The starting design is a nanobody set against several strands of a DUF4198 domain-containing protein from Vibrio, held by all three CDR loops and some framework. Every structure and effect described here comes from computation, with nothing measured.

Target: MLIMSVSFMFDFFKPYKLKISPEVNGVIKKQGEPVKNMEVTLLAGLNDYKEVIAFTDRDGRFHFDELIQGLWFKPSALNTNVIGIQITAKFNNHDVLLWSSDSGLSIHDYITNNLKNLECDIESQESEYHFKNRVVEKGADHLVFGVCKLSGFDSKYQEEE

Starting nanobody: QVQLVESGGGLVQPGGSLRLSCVASGFTSDKYRTNWFRQAPGKEREFVAGVNTLVDRTYYADSVKGRFTVSRDDAKNTVYLQMNSLKPEDTGVYYCKRYQFFSGLYLWGQGTQVTVSS

Here is the predicted structure of the unmutated complex.
């Protein structure tokens, strides 16, 4: 009988799988022109976060695959368990927030639909987007922060520099 | 239990200064967004200034740039709004709002009155 090593036990052997990020496609521009070779970081997860780095291409486009997190134990909806997704870009020695969301144990449509084609001007001011809770009647709004243009929100507050 | 409490409001003459404090309790992470808003009687609440610790940036409405400064002291779990060169149009109730990243929790403080008049 072979005993498999602990180093072989990552997500492959974990009995529970959780989608922590949808596929992400976006474009970064500056004053209407694509920004190429810009570093973009996706940070996503439930309590433990995976970090993935991409770079914009010559058309200013970036992409991240859907992310799945393996778990040893079934996550509880009764706790403070939320899936966080944070996307940032490095611009002139500063980080710029493209997307920030925190959701329960599932990726809602407002996340998937907006991250499918995220359109960003790297010099735009950060906005606070409110999406009404469509899952829990009269539940708290879902908040998304970032510089990118979103759709399907119920209200938006734009910050000035 | 989580709380936000504003303080430091008062009556001041035009050209004067005030420092507002937003004290947070019950939060355990330094990854947050705290914004100051104000509301004059009969008007809608408007953004004034804020800080986003995910990217270490502060933000200001055009009407307060150069006069107001946001700062923080994470050891005291406090965000400050330093208001200089105050004008009568700065009069209103000032609120802080905090959003906790990686949690989704957010709440408003109860507000503190600022009155600028001669």
């Amino acid at each position: 009988m072979l005993i498999m090593s602990v180093s072989f036990m990552f997500d492959f052997f974990k009995p529970y799988k959780l989608k922590i990020s949808p596929e992400v496609n976006g474009v970064i521009k500056k004053q209407g022109e694509p920004v190429k070779n810009m570093e973009v970081t996706l940070l996503a997860g439930l309590n433990d976060y995976k970090e993935v780095i991409a770079f914009t291409d010559r058309d200013g486009r970036f992409h991240f695959d859907e992310l799945i997190q393996g778990l040893w134990f079934k996550p509880s909806a009764l706790n403070t368990n939320v899936i966080g997704i944070q996307i940032t870009a490095k611009f002139n020695n500063h980080d710029v927030l493209l997307w920030s969301s925190d959701s329960g144990l599932s990726i809602h449509d407002y996340i998937t639909n907006n991250l499918k084609n995220l359109e960003c001007d790297i010099e735009s001011q950060e906005s606070e987007y409110h999406f009404k809770n469509r899952v829990v009647e009269k539940g708290a709004d879902h908040l998304v922060f970032g510089v990118c243009k979103l759709s399907g929100f119920d209200s938006k507050y734009q910050e000035e520099e | 239990q989580v709380q936000l409490v504003e303080s430091g409001g008062g009556l001041v003459q035009p050209g004067g200064s005030l420092r507002l404090s937003c004290v947070a309790s019950g939060f355990t992470s330094d990854k947050y967004r705290t914004n100051w808003f104000r509301q004059a009687p009969g008007k809608e609440r408007e953004f004034v200034a804020g800080v986003n610790t995910l990217v270490d940036r502060t933000y200001y409405a055009d009407s307060v740039k150069g006069r107001f400064t946001v700062s923080r002291d994470d050891a005291k779990n406090t965000v400050y709004l330093q208001m200089n060169s105050l004008k009568p149009e700065d009069t209103g109730v000032y609120y802080c709002k905090r959003y906790q990243f990686f949690s989704g929790l957010y709440l408003w403080g109860q507000g503190t009155q600022v009155t600028v008049s001669s």

Numbering runs sequentially along each chain. In CDR3, binder Tyr99, Phe101 and Tyr106 cover target Leu143 and Phe145, while binder Phe102 rests against target Tyr49. Binder Arg33 in CDR1 pairs with target Glu126 and Glu159, and CDR2 reaches target Gln86, Leu97 and Glu126.

## Positions 99 and 106

Mutating tyrosine 99 to valine and tyrosine 106 to arginine yields a binder predicted to grip far less firmly than the starting design. Both rings lie on target Leu143, and binder Tyr99 also hydrogen-bonds to target Asp102. The mutant has no reliable placement, plausibly because that aromatic cover is gone, though neither mutation can be singled out.

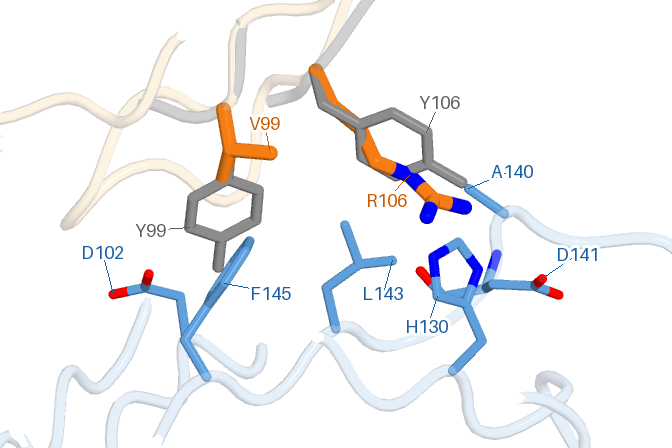
Tyrosine 99 to valine and tyrosine 106 to arginine, overlaid on the earlier pose near target Asp102, Leu143 and Phe145, with old side chains gray, new ones orange and target residues blue. Throughout, dashed lines are the polar contacts of just the one model drawn; the text goes by what most predictions agree on, which may be fewer bonds.

## Position 30

The aspartate 30 to asparagine mutant gains predicted affinity and becomes the best design so far. Neither residue at this CDR1 position touches the target steadily, so contacts do not explain the gain. Shedding a negative charge may help against an acidic site.

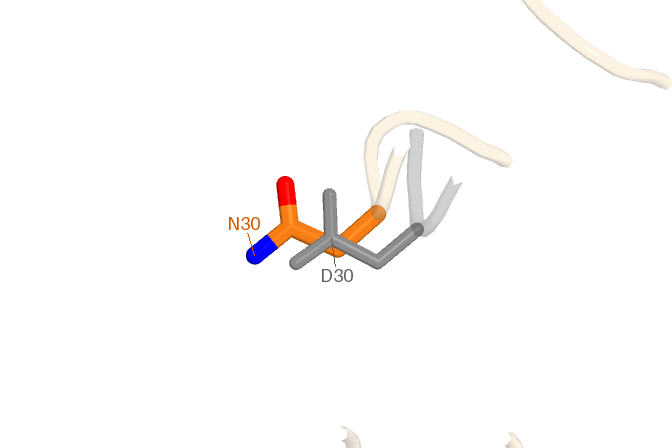
Aspartate 30 to asparagine, with no target residue near enough to draw.

## Positions 52 and 106

With asparagine 52 to methionine and tyrosine 106 to aspartate, the mutant is predicted to bind far less strongly than the best design so far. Binder Met52 trades a hydrogen bond to target Glu126 for contact with Leu97. Binder Asp106 gives up the tyrosine's hold on target Glu128 and Leu143. The nanobody also shifts, making and breaking contacts elsewhere, so the cost is hard to assign.

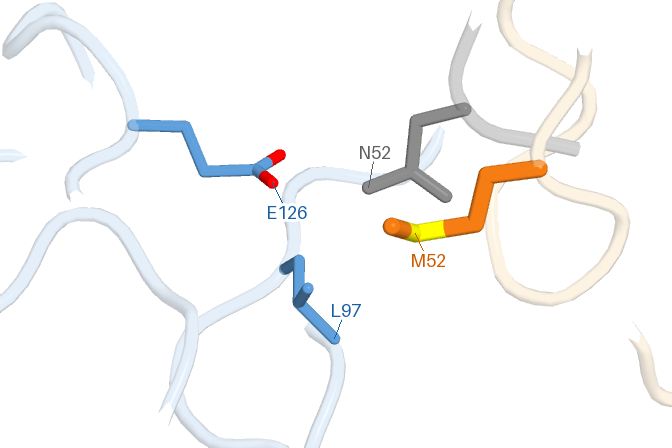
Asparagine 52 to methionine, beside target Leu97 and Glu126.

## Position 56

Incorporating aspartate 56 to serine leaves predicted affinity about unchanged, and it is not kept. Neither side chain engages the target steadily, though nearby binder Leu54 slips off target Leu97. Removing an acid evidently does not help everywhere.

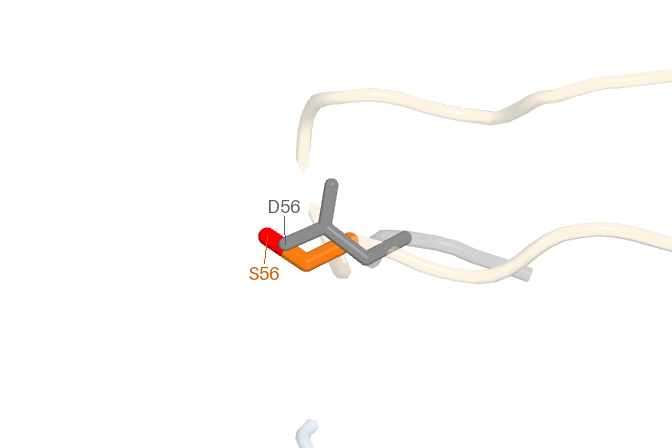
Aspartate 56 to serine, with no target residue within drawing range.

## Position 103

Serine 103 to glycine sharply reduces predicted binding. Either residue only grazes target Val82 and Asp102, but elsewhere binder Arg33 loses a salt bridge to target Glu128, and binder Asn52 its hydrogen bond to target Glu126. Glycine may loosen CDR3 enough to unsettle the wider interface.

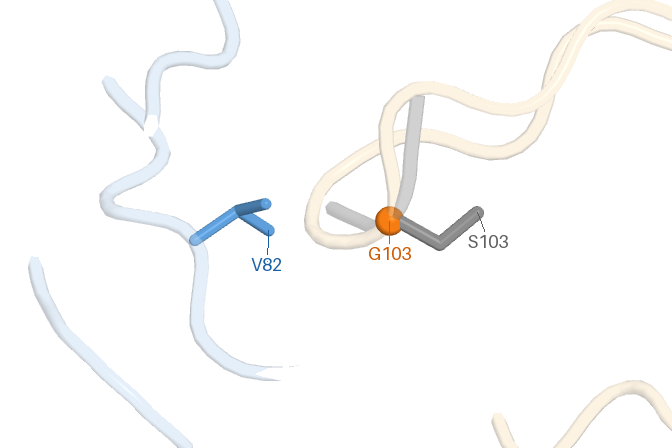
Serine 103 to glycine, near target Val82.

## Positions 55 and 101

With valine 55 to histidine and phenylalanine 101 to glutamate, modelled binding is greatly diminished. Binder Val55 normally sits against target Asp95, Val96 and Leu97, and binder Phe101 against target Ser100 and Phe145. No convincing complex emerges. Polar replacements probably suit these packing sites poorly, but their separate effects are unknown.

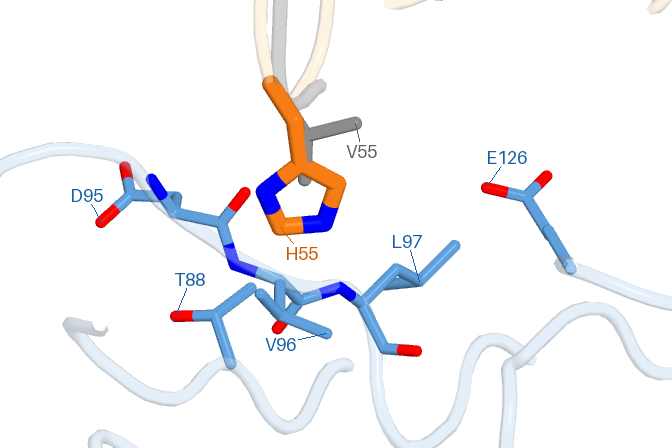
Valine 55 to histidine, overlaid on the earlier pose by target Asp95, Val96 and Leu97.

## Position 99

Tyrosine 99 to asparagine yields a binder expected to hold the target far less firmly than the best design so far. This single mutation is enough to leave the pose uncertain. Asparagine is probably too short to reach target Asp102 and too small to cover Leu143 and Phe145, both of which tyrosine does.

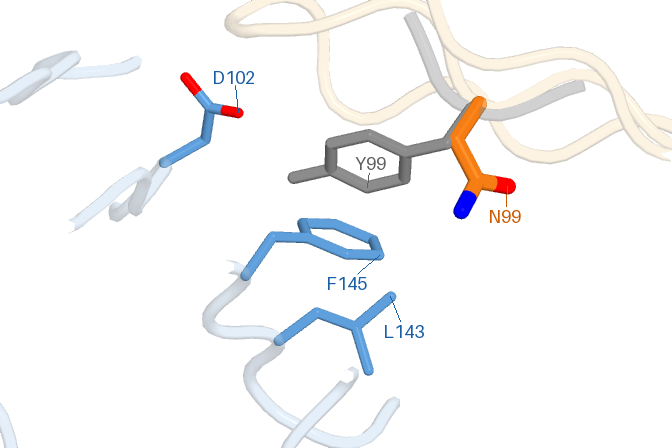
Tyrosine 99 to asparagine, overlaid on the earlier pose with target Asp102, Leu143 and Phe145.

## Position 102

The phenylalanine 102 to histidine mutant roughly keeps its predicted affinity and is not carried forward. Histidine still lies against target Tyr49 and Gln86, and the backbone hydrogen bond to target Asp102 survives. Contact with target Leu43 is lost, perhaps offset by a new hydrogen bond to Gln86.

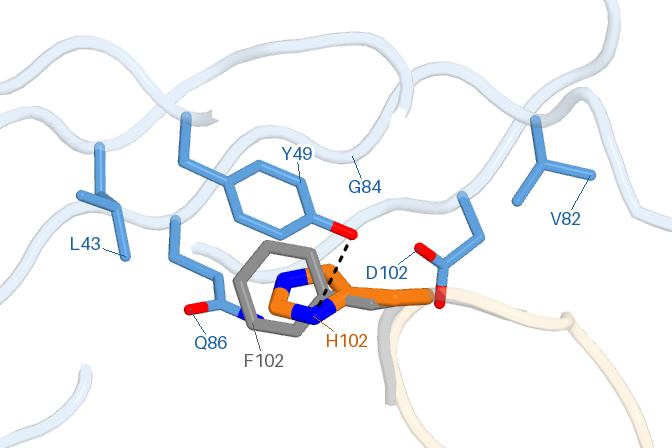
Phenylalanine 102 to histidine, among target Leu43, Tyr49, Gln86 and Asp102.

## Positions 33 and 102

With arginine 33 to lysine and phenylalanine 102 to leucine, the mutant is predicted to bind more strongly, and both mutations join Asn30 in the best design so far. Binder Lys33 keeps the salt bridges to target Glu126 and Glu159, drops the one to Glu128, and lies along Glu159 as well as Phe145. Binder Leu102 leaves target Leu43 and Gln86 for Gly84, retaining Tyr49 and the backbone bond to Asp102. The smaller side chains may fit more comfortably, but either mutation could account for the gain.

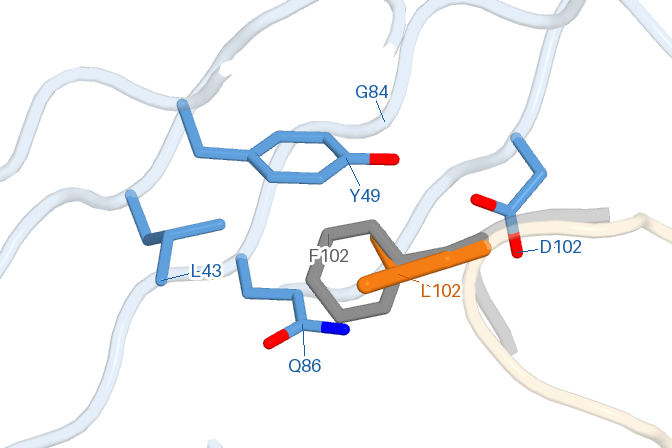
Phenylalanine 102 to leucine, among target Leu43, Tyr49, Gly84, Gln86 and Asp102.

## Position 33

Incorporating lysine 33 to tyrosine is expected to reduce affinity severely, and the nanobody no longer settles into a trustworthy position. A bulky neutral ring cannot replace the salt bridges to target Glu126 and Glu159, which suggests that this spot needs a positive charge.

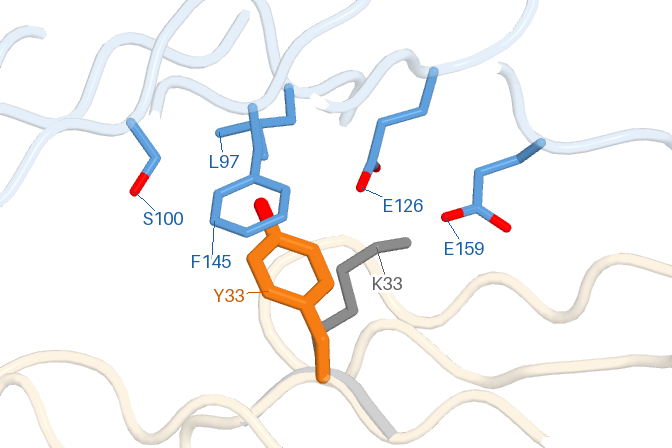
Lysine 33 to tyrosine, overlaid on the earlier pose near target Glu126, Phe145 and Glu159.

## Position 52

The predicted effect of asparagine 52 to aspartate is to weaken binding. The shape hardly changes, but a hydrogen-bond donor to target Glu126 becomes a negative charge beside it, making repulsion the likely cause. Binder Tyr59 also loses contact with target Glu159.

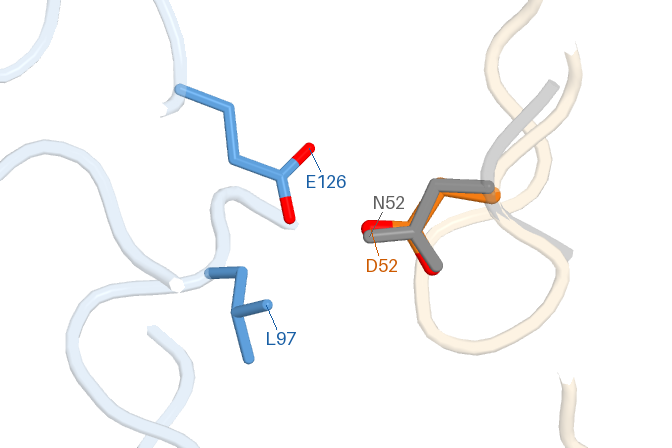
Asparagine 52 to aspartate, beside target Leu97 and Glu126.

## Positions 54 and 102

With leucine 54 to phenylalanine and leucine 102 to serine, computed binding is greatly diminished, and no dependable pose remains. Binder Leu54 had rested against target Gln86 and Leu97, and binder Leu102 against target Tyr49 and Gly84. The ring may crowd the first site, or serine may be too small to cover the second.

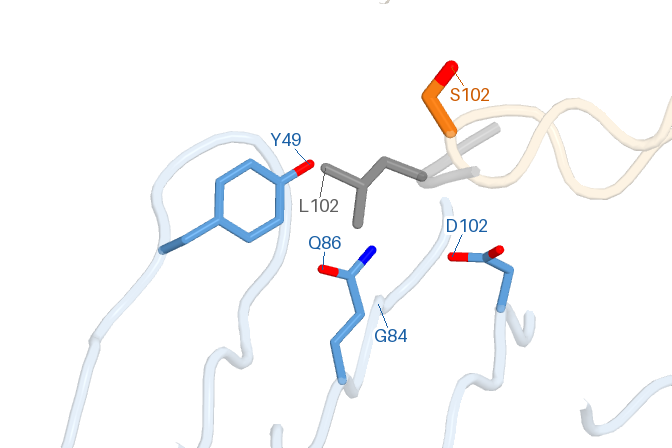
Leucine 102 to serine, overlaid on the earlier pose by target Tyr49, Gly84, Gln86 and Asp102.

## Positions 52 and 104

Mutating asparagine 52 to histidine and glycine 104 to arginine yields a binder predicted to grip about as firmly as the best design so far, and neither is kept. Binder His52 maintains the hydrogen bond to target Glu126. Where glycine only brushes target Asp102, arginine lies against target Val82, Asp102 and Ser103. Binder Phe101 picks up target Phe145 while binder Tyr59 leaves target Glu159, so gains and losses may cancel.

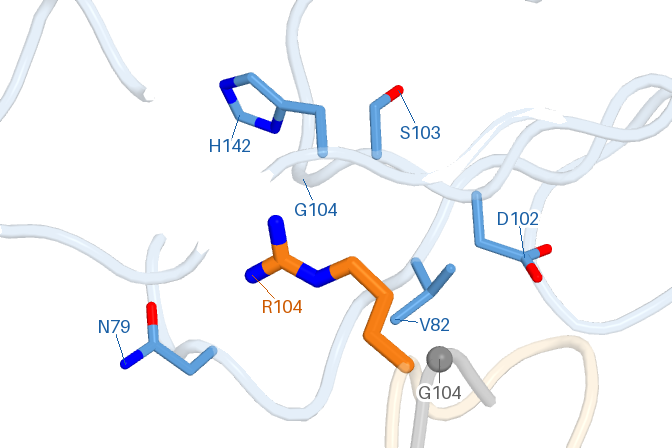
Glycine 104 to arginine, near target Val82, Asp102 and Ser103.

## Position 52

The asparagine 52 to glutamine mutant roughly keeps its modelled affinity and is not adopted. The longer amide still hydrogen-bonds to target Glu126, and binder Phe101 again gains target Phe145. Donating that bond seems to matter more than side-chain length.

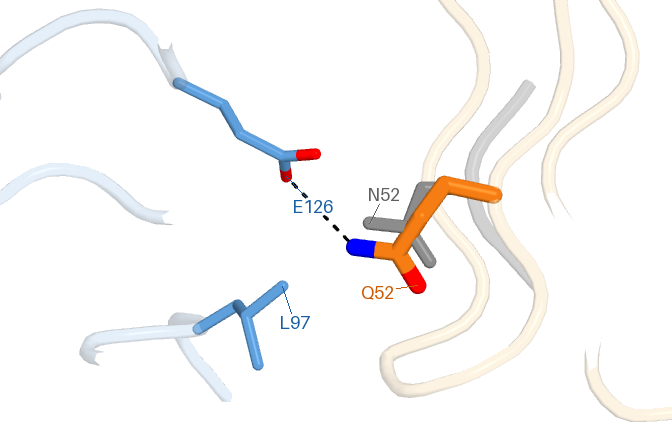
Asparagine 52 to glutamine, beside target Leu97 and Glu126.

## Position 106

With tyrosine 106 to tryptophan, the mutant is predicted to bind far less strongly, even though binder Phe101 gains target Phe145. Tryptophan stays on target Leu143 but loses both the hydrogen bond and the packing with target Glu128. The tyrosine hydroxyl probably supplies something a larger ring cannot.

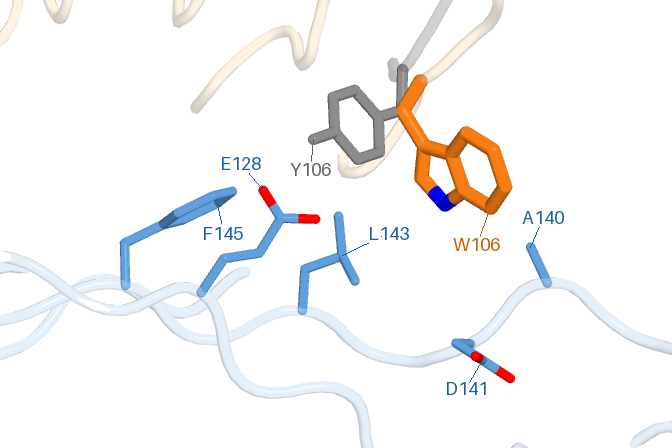
Tyrosine 106 to tryptophan, near target Glu128, Leu143 and Phe145.

## Positions 59 and 102

Incorporating tyrosine 59 to arginine and leucine 102 to histidine hardly alters expected affinity, and neither is carried forward. Binder Arg59 forms a salt bridge with target Glu159, perhaps repaying the lost hydrogen bond to Glu126 and packing against Glu159 and Glu160. Binder His102 loses target Gly84 but keeps Tyr49 and the backbone bond to Asp102.

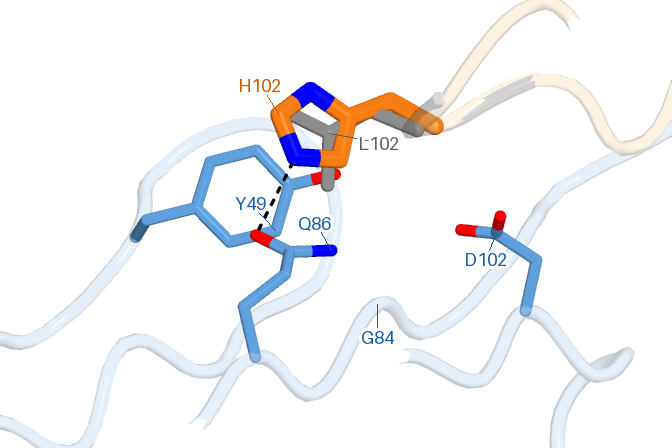
Leucine 102 to histidine, among target Tyr49, Gly84, Gln86 and Asp102.

## What this target wants

The best design overall carries aspartate 30 to asparagine, arginine 33 to lysine and phenylalanine 102 to leucine. It is predicted to bind far more strongly than the start, with a confidently modelled interface.

Final nanobody: QVQLVESGGGLVQPGGSLRLSCVASGFTSNKYKTNWFRQAPGKEREFVAGVNTLVDRTYYADSVKGRFTVSRDDAKNTVYLQMNSLKPEDTGVYYCKRYQFLSGLYLWGQGTQVTVSS

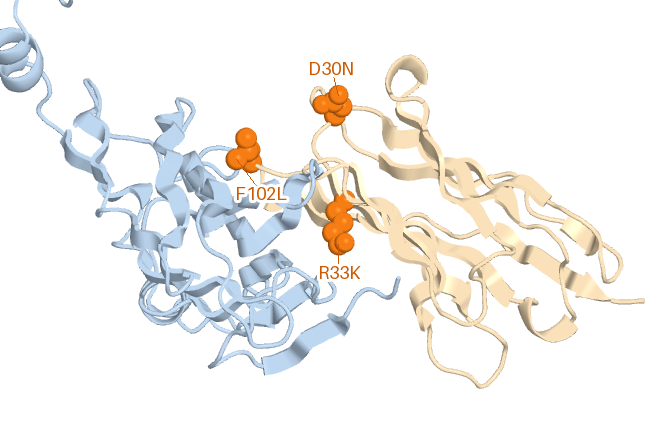
The whole final complex, with the target pale blue, the binder pale orange and the mutated side chains as orange spheres.

The predictions favor a binder that answers the target's acids while covering its hydrophobic patches. That means a positive charge at binder position 33 between target Glu126 and Glu159, and a hydrogen-bond donor at binder 52. Tyrosines at binder 99 and 106 do both jobs, covering target Leu143 while bonding to Asp102 and Glu128 respectively. Binder position 102 accepts leucine, phenylalanine or histidine against target Tyr49.

The predictions also favor binder Asn30 and Ser103, for reasons direct contacts leave open, and keeping binder Leu54, Val55 and Phe101, though these three are tested only in double mutants. On the binder, they argue against an acid at 52, a neutral ring at 33, glycine at 103 and replacing Tyr99 or Tyr106.